The target is the Death on curing protein from Sporolactobacillus: MTTYLTKGQIVYLNAFLIKRYSSSEDIGIKEPNLLDSAINRPKQSAFGEEAYKTLFEKSAALFQSLAQNHPFYNANKRTAYAALKAFLLQNGYSIEAEQQEKEDFTVKISDQENKVGINEISIWIENHSISKS

The starting nanobody, numbered sequentially along its chain, is: EVQLVESGGGLVQAGGFLRLSCELRGSTLSDSHMAWFRQAPGKEREFVAGMPYGSFILEFVKGRFTISRDNAKSTVYLQMSSLKPEDTAIYFCARPEMDDDDDFAPLIIYWGRGTQVTVSS

In silico complex, binder last:
């Protein structure tokens, strides 16, 4: 059974990351409806069937939505990756990638004009994930 | 075993003051990430304030609430002033467990039992 992140957890991550890495930037939710949309996307279903069936597809949906929707005033990309990592850890996986590689991929998926699909994102996540047992 | 014990809640008139306390047991407070959350009836638990790297507080309570700690007493405080009826909630102390990675990701949030704050108009 999938354990989902709450809005409170993601807001905490955003606030923490700003204070740690960019403390002069404003903390806050810029677009509350876009934050709610991102948080709920992994849970979506249609015609009685989940839209995102695997853990990695669910994590991809969350990651992409936070990176693209820009729900916070600041640190949206960093928060998106931190939320991805937290989501996977709560579900028994550790994601590990070189710093440059994770930055490049986060930027790539943030581009609404260049549509990277959920399948491609989920494959990348799965390939970099290690089961925690 | 990490344990969090909240106290200081109660019934208070609008415009009043309360100081919530959270004692941390089973871990060292000086190295701990600590936060306050609250949950109003019928709503999801929401983040209110946190530390370290300086205190940080969300806009809806900025200027009214402050977070602080006393390492000698292993206690974190939430000082609440200018209280409003919409601040009525159960307030939870929380300790997120952070990994050492640069992209912090809490594995577990340890919760206290919560302390009720009721603000009458």
């Amino acid at each position: 059974m999938t354990t989902y992140l709450t809005k409170g957890q993601i807001v905490y991550l955003n606030a923490f990351l700003i204070k740690r890495y960019s403390s002069s930037e404003d903390i806050g939710i810029k677009e509350p409806n876009l934050l709610d949309s991102a948080i709920n996307r992994p849970k979506q279903s249609a015609f009685g069937e989940e839209a995102y069936k695997t853990l990695f597809e669910k994590s991809a949906a969350l990651f992409q939505s936070l990176a693209q929707n820009h729900p916070f005033y600041n640190a949206n990309k960093r928060t998106a990756y931190a939320a991805l990592k937290a989501f996977l850890l709560q579900n028994g996986y550790s994601i590990e990638a070189e710093q440059q590689e994770k930055e490049d991929f986060t930027v790539k998926i943030s581009d609404q004009e260049n549509k990277v699909g959920i399948n491609e994102i989920s494959i990348w996540i799965e390939n970099h994930s290690i089961s925690k047992s | 075993e990490v344990q969090l014990v909240e106290s200081g809640g109660g019934l208070v008139q609008a415009g009043g003051f309360l100081r919530l306390s959270c004692e941390l047991r089973g871990s060292t407070l000086s190295d701990s990430h600590m936060a306050w959350f609250r949950q109003a009836p019928g709503k999801e638990r929401e983040f209110v304030a946190g530390m370290p790297y300086g205190s940080f507080i969300l806009e809806f309570v900025k200027g009214r609430f402050t977070i602080s700690r006393d390492n000698a007493k292993s206690t974190v405080y939430l000082q609440m002033s200018s209280l409003k009826p919409e601040d009525t909630a159960i307030y939870f102390c929380a300790r997120p467990e952070m990994d050492d990675d640069d992209d912090f990701a809490p594995l577990i949030i340890y919760w206290g039992r919560g302390t009720q704050v009721t603000v009458s108009s």

All structures and binding outcomes here are predicted rather than measured.

Replacing binder His33 with Ala in CDR1 ranks lower. Histidine lies against target Phe16, and without its ring the binder cannot be placed reliably, suggesting that this aromatic contact matters.

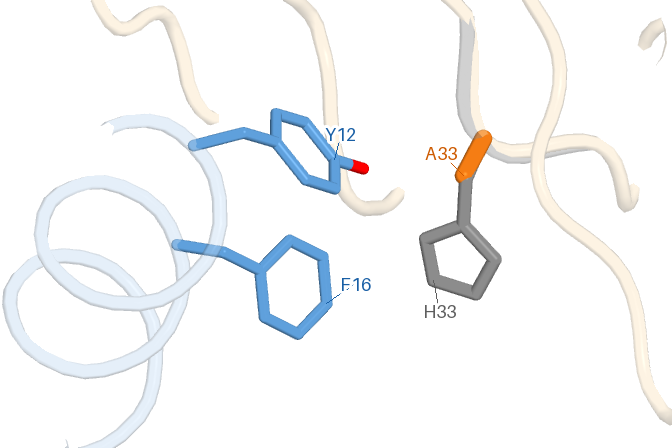
His33 to Ala is overlaid on the parent pose, with the old side chain gray, the new one orange, and target Tyr12 and Phe16 blue. Each close-up shows one of several predicted models, with close polar atoms joined by dashes; the text counts only contacts that most of the models share.

Asp31 to Asn, also in CDR1, is a large predicted loss. Removing the charge while keeping a similar shape leaves the pose uncertain. Asp31 has no consistent target partner, so contacts do not explain this.

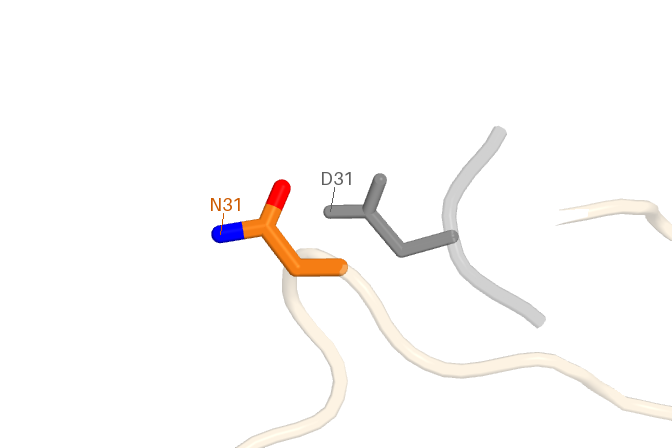
Asp31 to Asn is shown with no target residue close enough to draw.

A design combining Leu58 to Phe in CDR2 with Asp101 to Glu in CDR3 is disfavored by the calculation. Leu58 meets target Val11, Asp101 has no steady contact, and the variant has no dependable pose. A rigid ring may fit poorly beside Val11, but either replacement could be responsible.

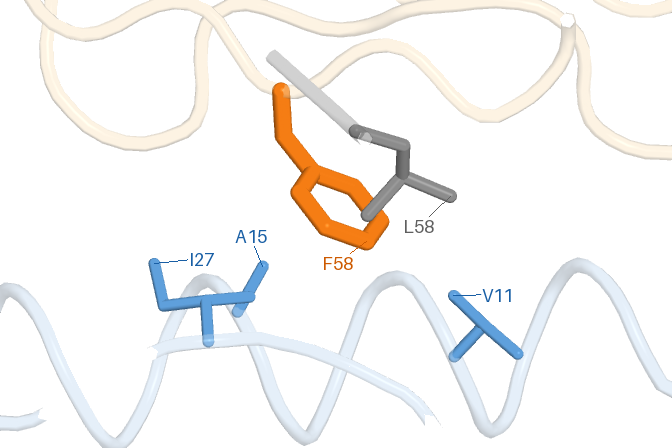
Leu58 to Phe is shown with target Val11, Ala15 and Ile27.

Ile57 to Tyr in CDR2 ranks far higher and becomes the parent sequence. Isoleucine makes no lasting contact and tyrosine only grazes target Ile27, too little to explain so large a change.

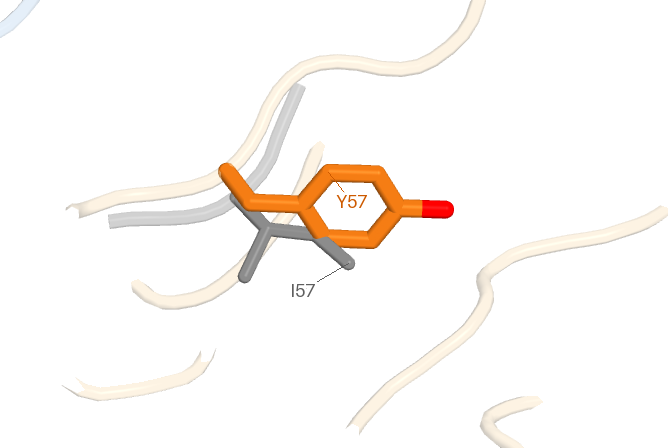
Ile57 to Tyr appears with no target residue in drawing range.

On this new parent, His33 to Ala is predicted to be very harmful. The replacement again removes the ring that meets target Phe16 and leaves the placement uncertain. Binder Tyr57 does not compensate.

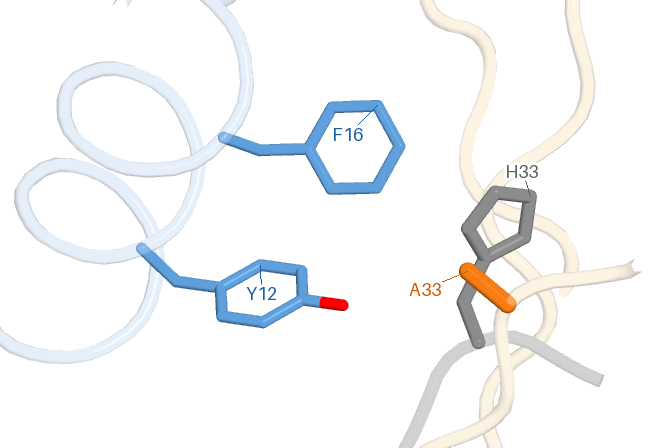
His33 to Ala is shown with target Tyr12 and Phe16.

Pairing Leu58 to Asp in CDR2 with Leu107 to Asp in CDR3 ranks far lower. The leucines rest on target Val11 and Leu89, respectively, and no reliable pose remains without them. Carboxylates are costly to bury against nonpolar side chains, a plausible cause at either site.

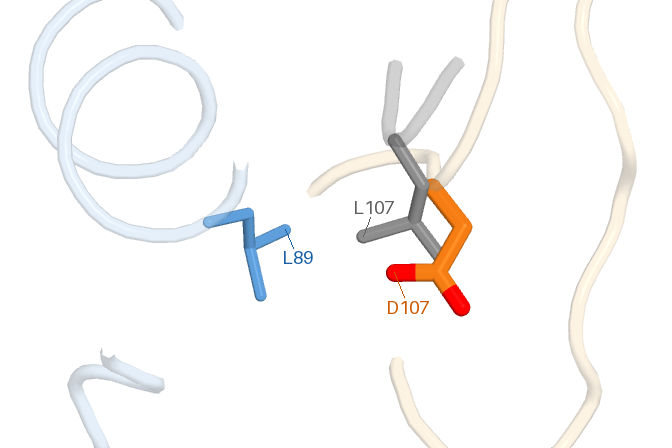
Leu107 to Asp is overlaid on the parent pose beside target Leu89.

Leu58 to Met alone gives a predicted gain and is carried forward. Methionine keeps the contact with target Val11, where its flexible, nonpolar chain may fit more comfortably. The gain comes despite lost CDR3 contacts: the salt bridge from binder Asp101 to target Lys85, and the packing of binder Asp103 and Phe104 against target Tyr81 and Phe16, respectively.

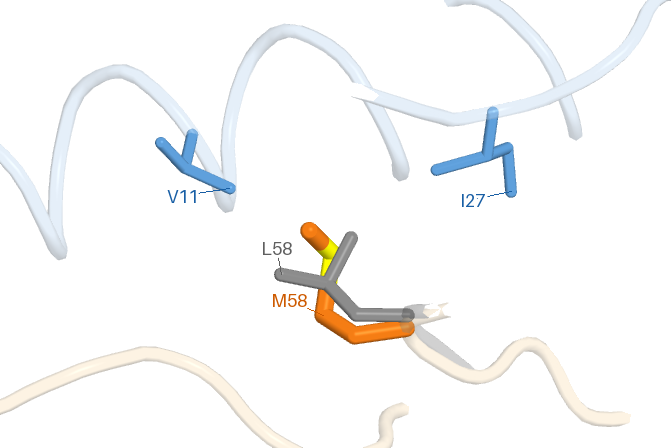
Leu58 to Met is shown with target Val11 and Ile27.

His33 to Ile in CDR1, together with Tyr53 to Gly in CDR2, is strongly disfavored. Both original rings touch target Phe16, and Tyr53 also lies along target Lys19 and Arg20. The variant cannot be positioned with confidence, perhaps because so much packing surface is gone, though each replacement's share is unknown.

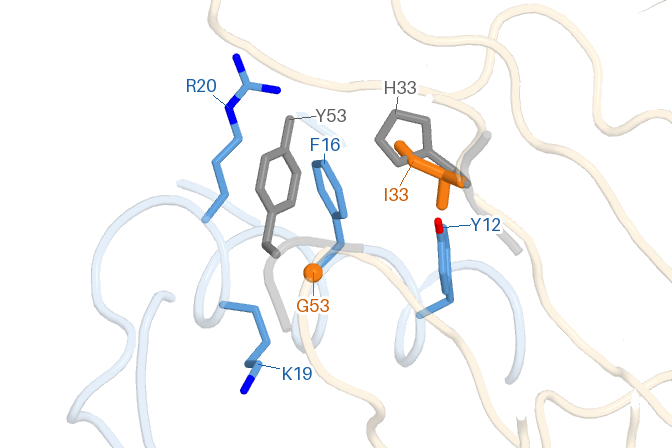
His33 to Ile and Tyr53 to Gly appear with target Tyr12, Phe16, Lys19 and Arg20.

Asp103 to Arg in CDR3 brings a large predicted loss. The aspartate has no steady partner in this parent, whereas arginine forms a salt bridge with target Glu103. A new ion pair is evidently no guarantee of improvement, and the contacts leave the loss unexplained.

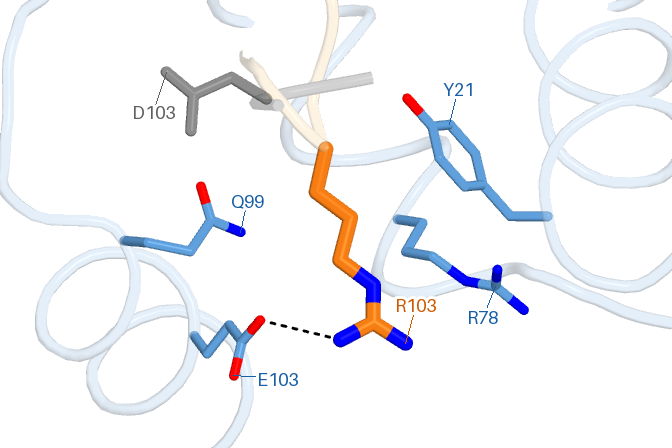
Asp103 to Arg is shown with target Tyr21, Arg78, Gln99 and Glu103, with the parent overlaid on the new pose.

His33 to Ile by itself ranks far lower. The histidine contact with target Phe16 gives way to an uncertain pose, even with binder Tyr53 intact. Since both alanine and isoleucine fall short, the position probably needs histidine's flat shape or polarity.

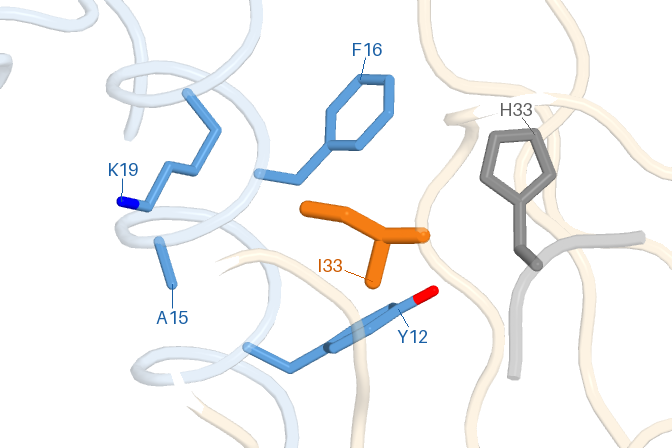
His33 to Ile is shown with target Tyr12, Ala15, Phe16 and Lys19.

Ala35 to Pro in CDR1 is predicted to be harmful. Both residues sit against target Tyr12, but framework Phe47 loses its contact with target Ala15. Proline restricts the backbone and lacks an amide hydrogen, which may disturb neighboring packing.

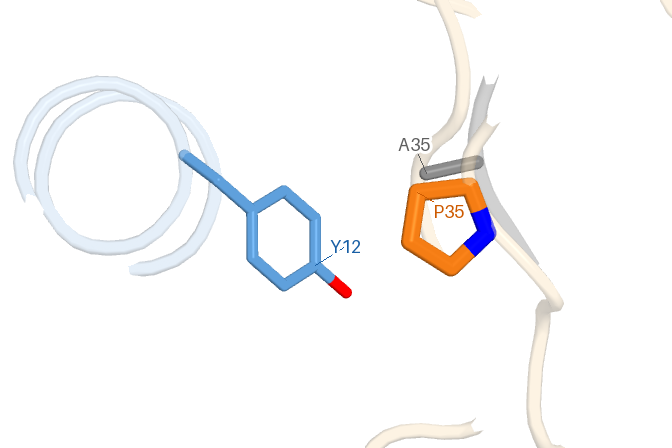
Ala35 to Pro appears beside target Tyr12.

Ser55 to Gly in CDR2 with Ala105 to Leu in CDR3 ranks higher, and both enter the parent sequence. Position 55 only brushes target Lys19 either way. Position 105 trades target Lys85 for the nonpolar Phe16, Leu17 and Ala82, a natural setting for leucine. Binder Asp101 regains its salt bridge to target Lys85, Asp103 adds a backbone hydrogen bond to target Tyr21, and Phe104 meets target Arg20. The contacts point toward CDR3, but neither replacement is tested alone.

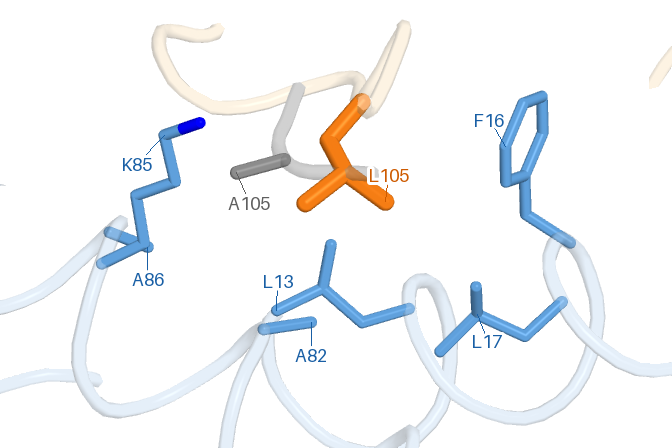
Ala105 to Leu is shown with target Leu13, Phe16, Leu17, Ala82, Lys85 and Ala86.

Leu105 to Lys is strongly disfavored by the calculation. Lysine leaves the patch that leucine occupies and just skims target Leu89, probably because its charge is hard to bury. Binder Asp99 and Asp101 lose their salt bridges to target Lys85, and Asp103 its hydrogen bond to target Tyr21. A new backbone hydrogen bond from binder Gly55 to target Lys19 and packing of Phe104 against target Lys85 do not compensate.

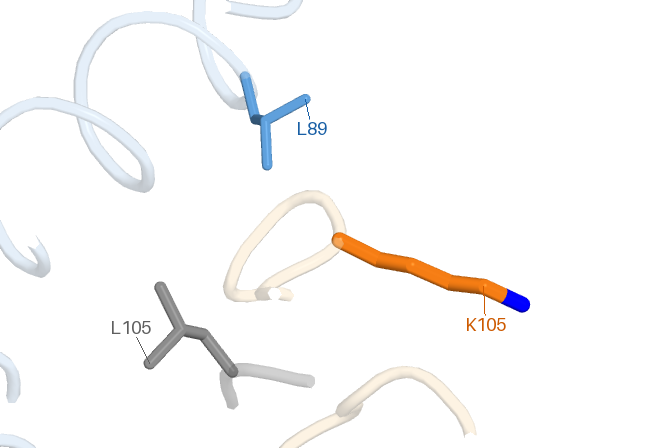
Leu105 to Lys appears beside target Leu89, with the parent overlaid on the new pose.

Combining Pro106 to Ala and Leu107 to Gly in CDR3 yields a predicted loss. Proline nestles against target Tyr12, Leu13 and Phe16, and leucine against target Lys85, Ala86 and Leu89. In the variant the pose shifts: alanine only grazes target Leu89 and Gln90, while glycine makes a backbone hydrogen bond to Gln90. Binder Asp103 exchanges its salt bridges with target Lys85 and Lys102 for one with Arg20. Reduced nonpolar packing and a looser loop may both contribute.

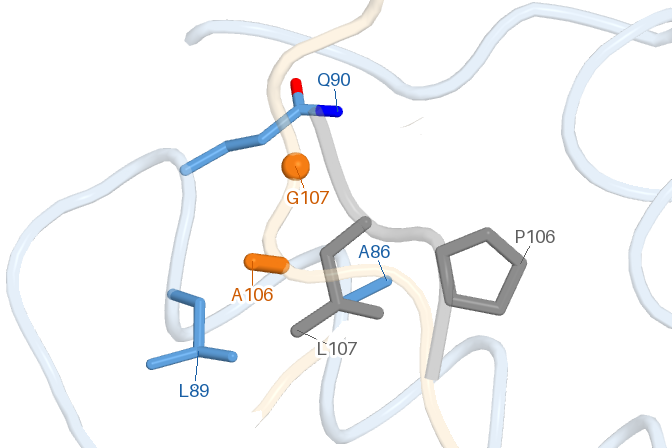
Pro106 to Ala and Leu107 to Gly appear with target Ala86, Leu89 and Gln90, with the parent overlaid on the new pose.

Gly55 to Ile in CDR2 plus Ile108 to Pro in CDR3 ranks far lower. Position 55 still only brushes target Lys19, while position 108 moves from target Leu89 to Tyr12. Binder Phe56 picks up target Ile27, but binder Phe47, Phe56 and Met98 lose target Ala15, Tyr12 and Phe16, respectively. Both replacements restrict the backbone, so either might displace this packing.

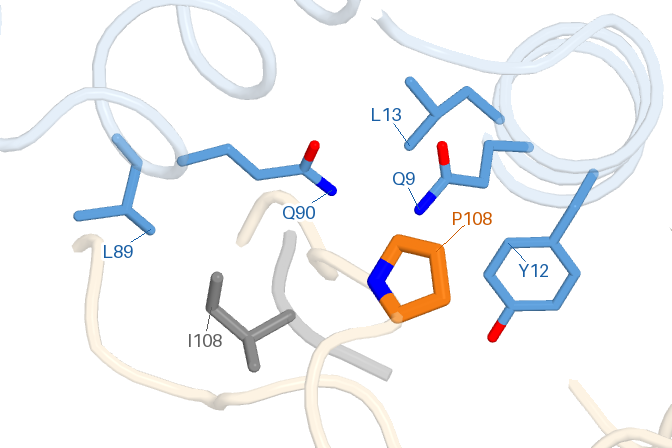
Ile108 to Pro is shown with target Gln9, Tyr12, Leu13, Leu89 and Gln90.

The best design carries Ser55 to Gly, Ile57 to Tyr, Leu58 to Met and Ala105 to Leu. It ranks far above the start, with a confidently predicted interface: EVQLVESGGGLVQAGGFLRLSCELRGSTLSDSHMAWFRQAPGKEREFVAGMPYGGFYMEFVKGRFTISRDNAKSTVYLQMSSLKPEDTAIYFCARPEMDDDDDFLPLIIYWGRGTQVTVSS

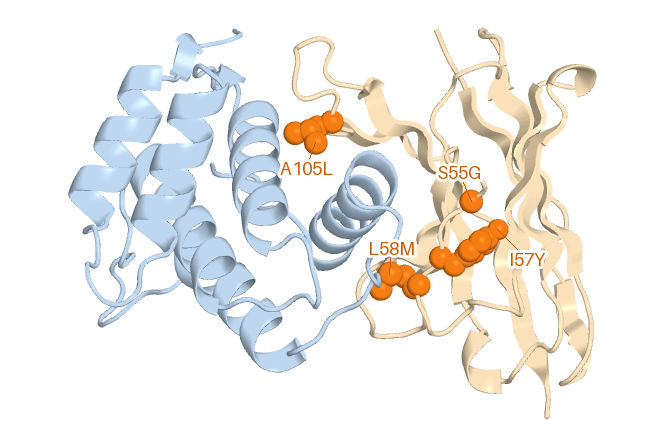
The final complex shows the target in pale blue and the binder in pale orange, with side chains that differ from the start as orange spheres.

The predictions favor a binder that covers the target's helical face around Tyr12 and Phe16 with rings and nonpolar side chains. Binder His33, Tyr53, Phe56 and Met98 surround Phe16, while Ala35, Phe37, Phe47, Pro96 and Ile109 meet Tyr12, though most of these are never varied. In CDR2, methionine is preferred at 58, against target Val11, and tyrosine at 57, for reasons the contacts do not reveal.

In CDR3, the favored arrangement is a nonpolar run of Leu105, Pro106, Leu107 and Ile108, spanning from target Phe16 to Leu89, with aspartates at 99, 101 and 103 pairing with target Lys85. The calculations argue against alanine or isoleucine at binder position 33, asparagine at 31, proline at 35, and positive charge at 103 or 105. On the weaker evidence of paired replacements, they also discourage aspartate at 58 or 107, smaller residues at 53, 106 or 107, and proline at 108.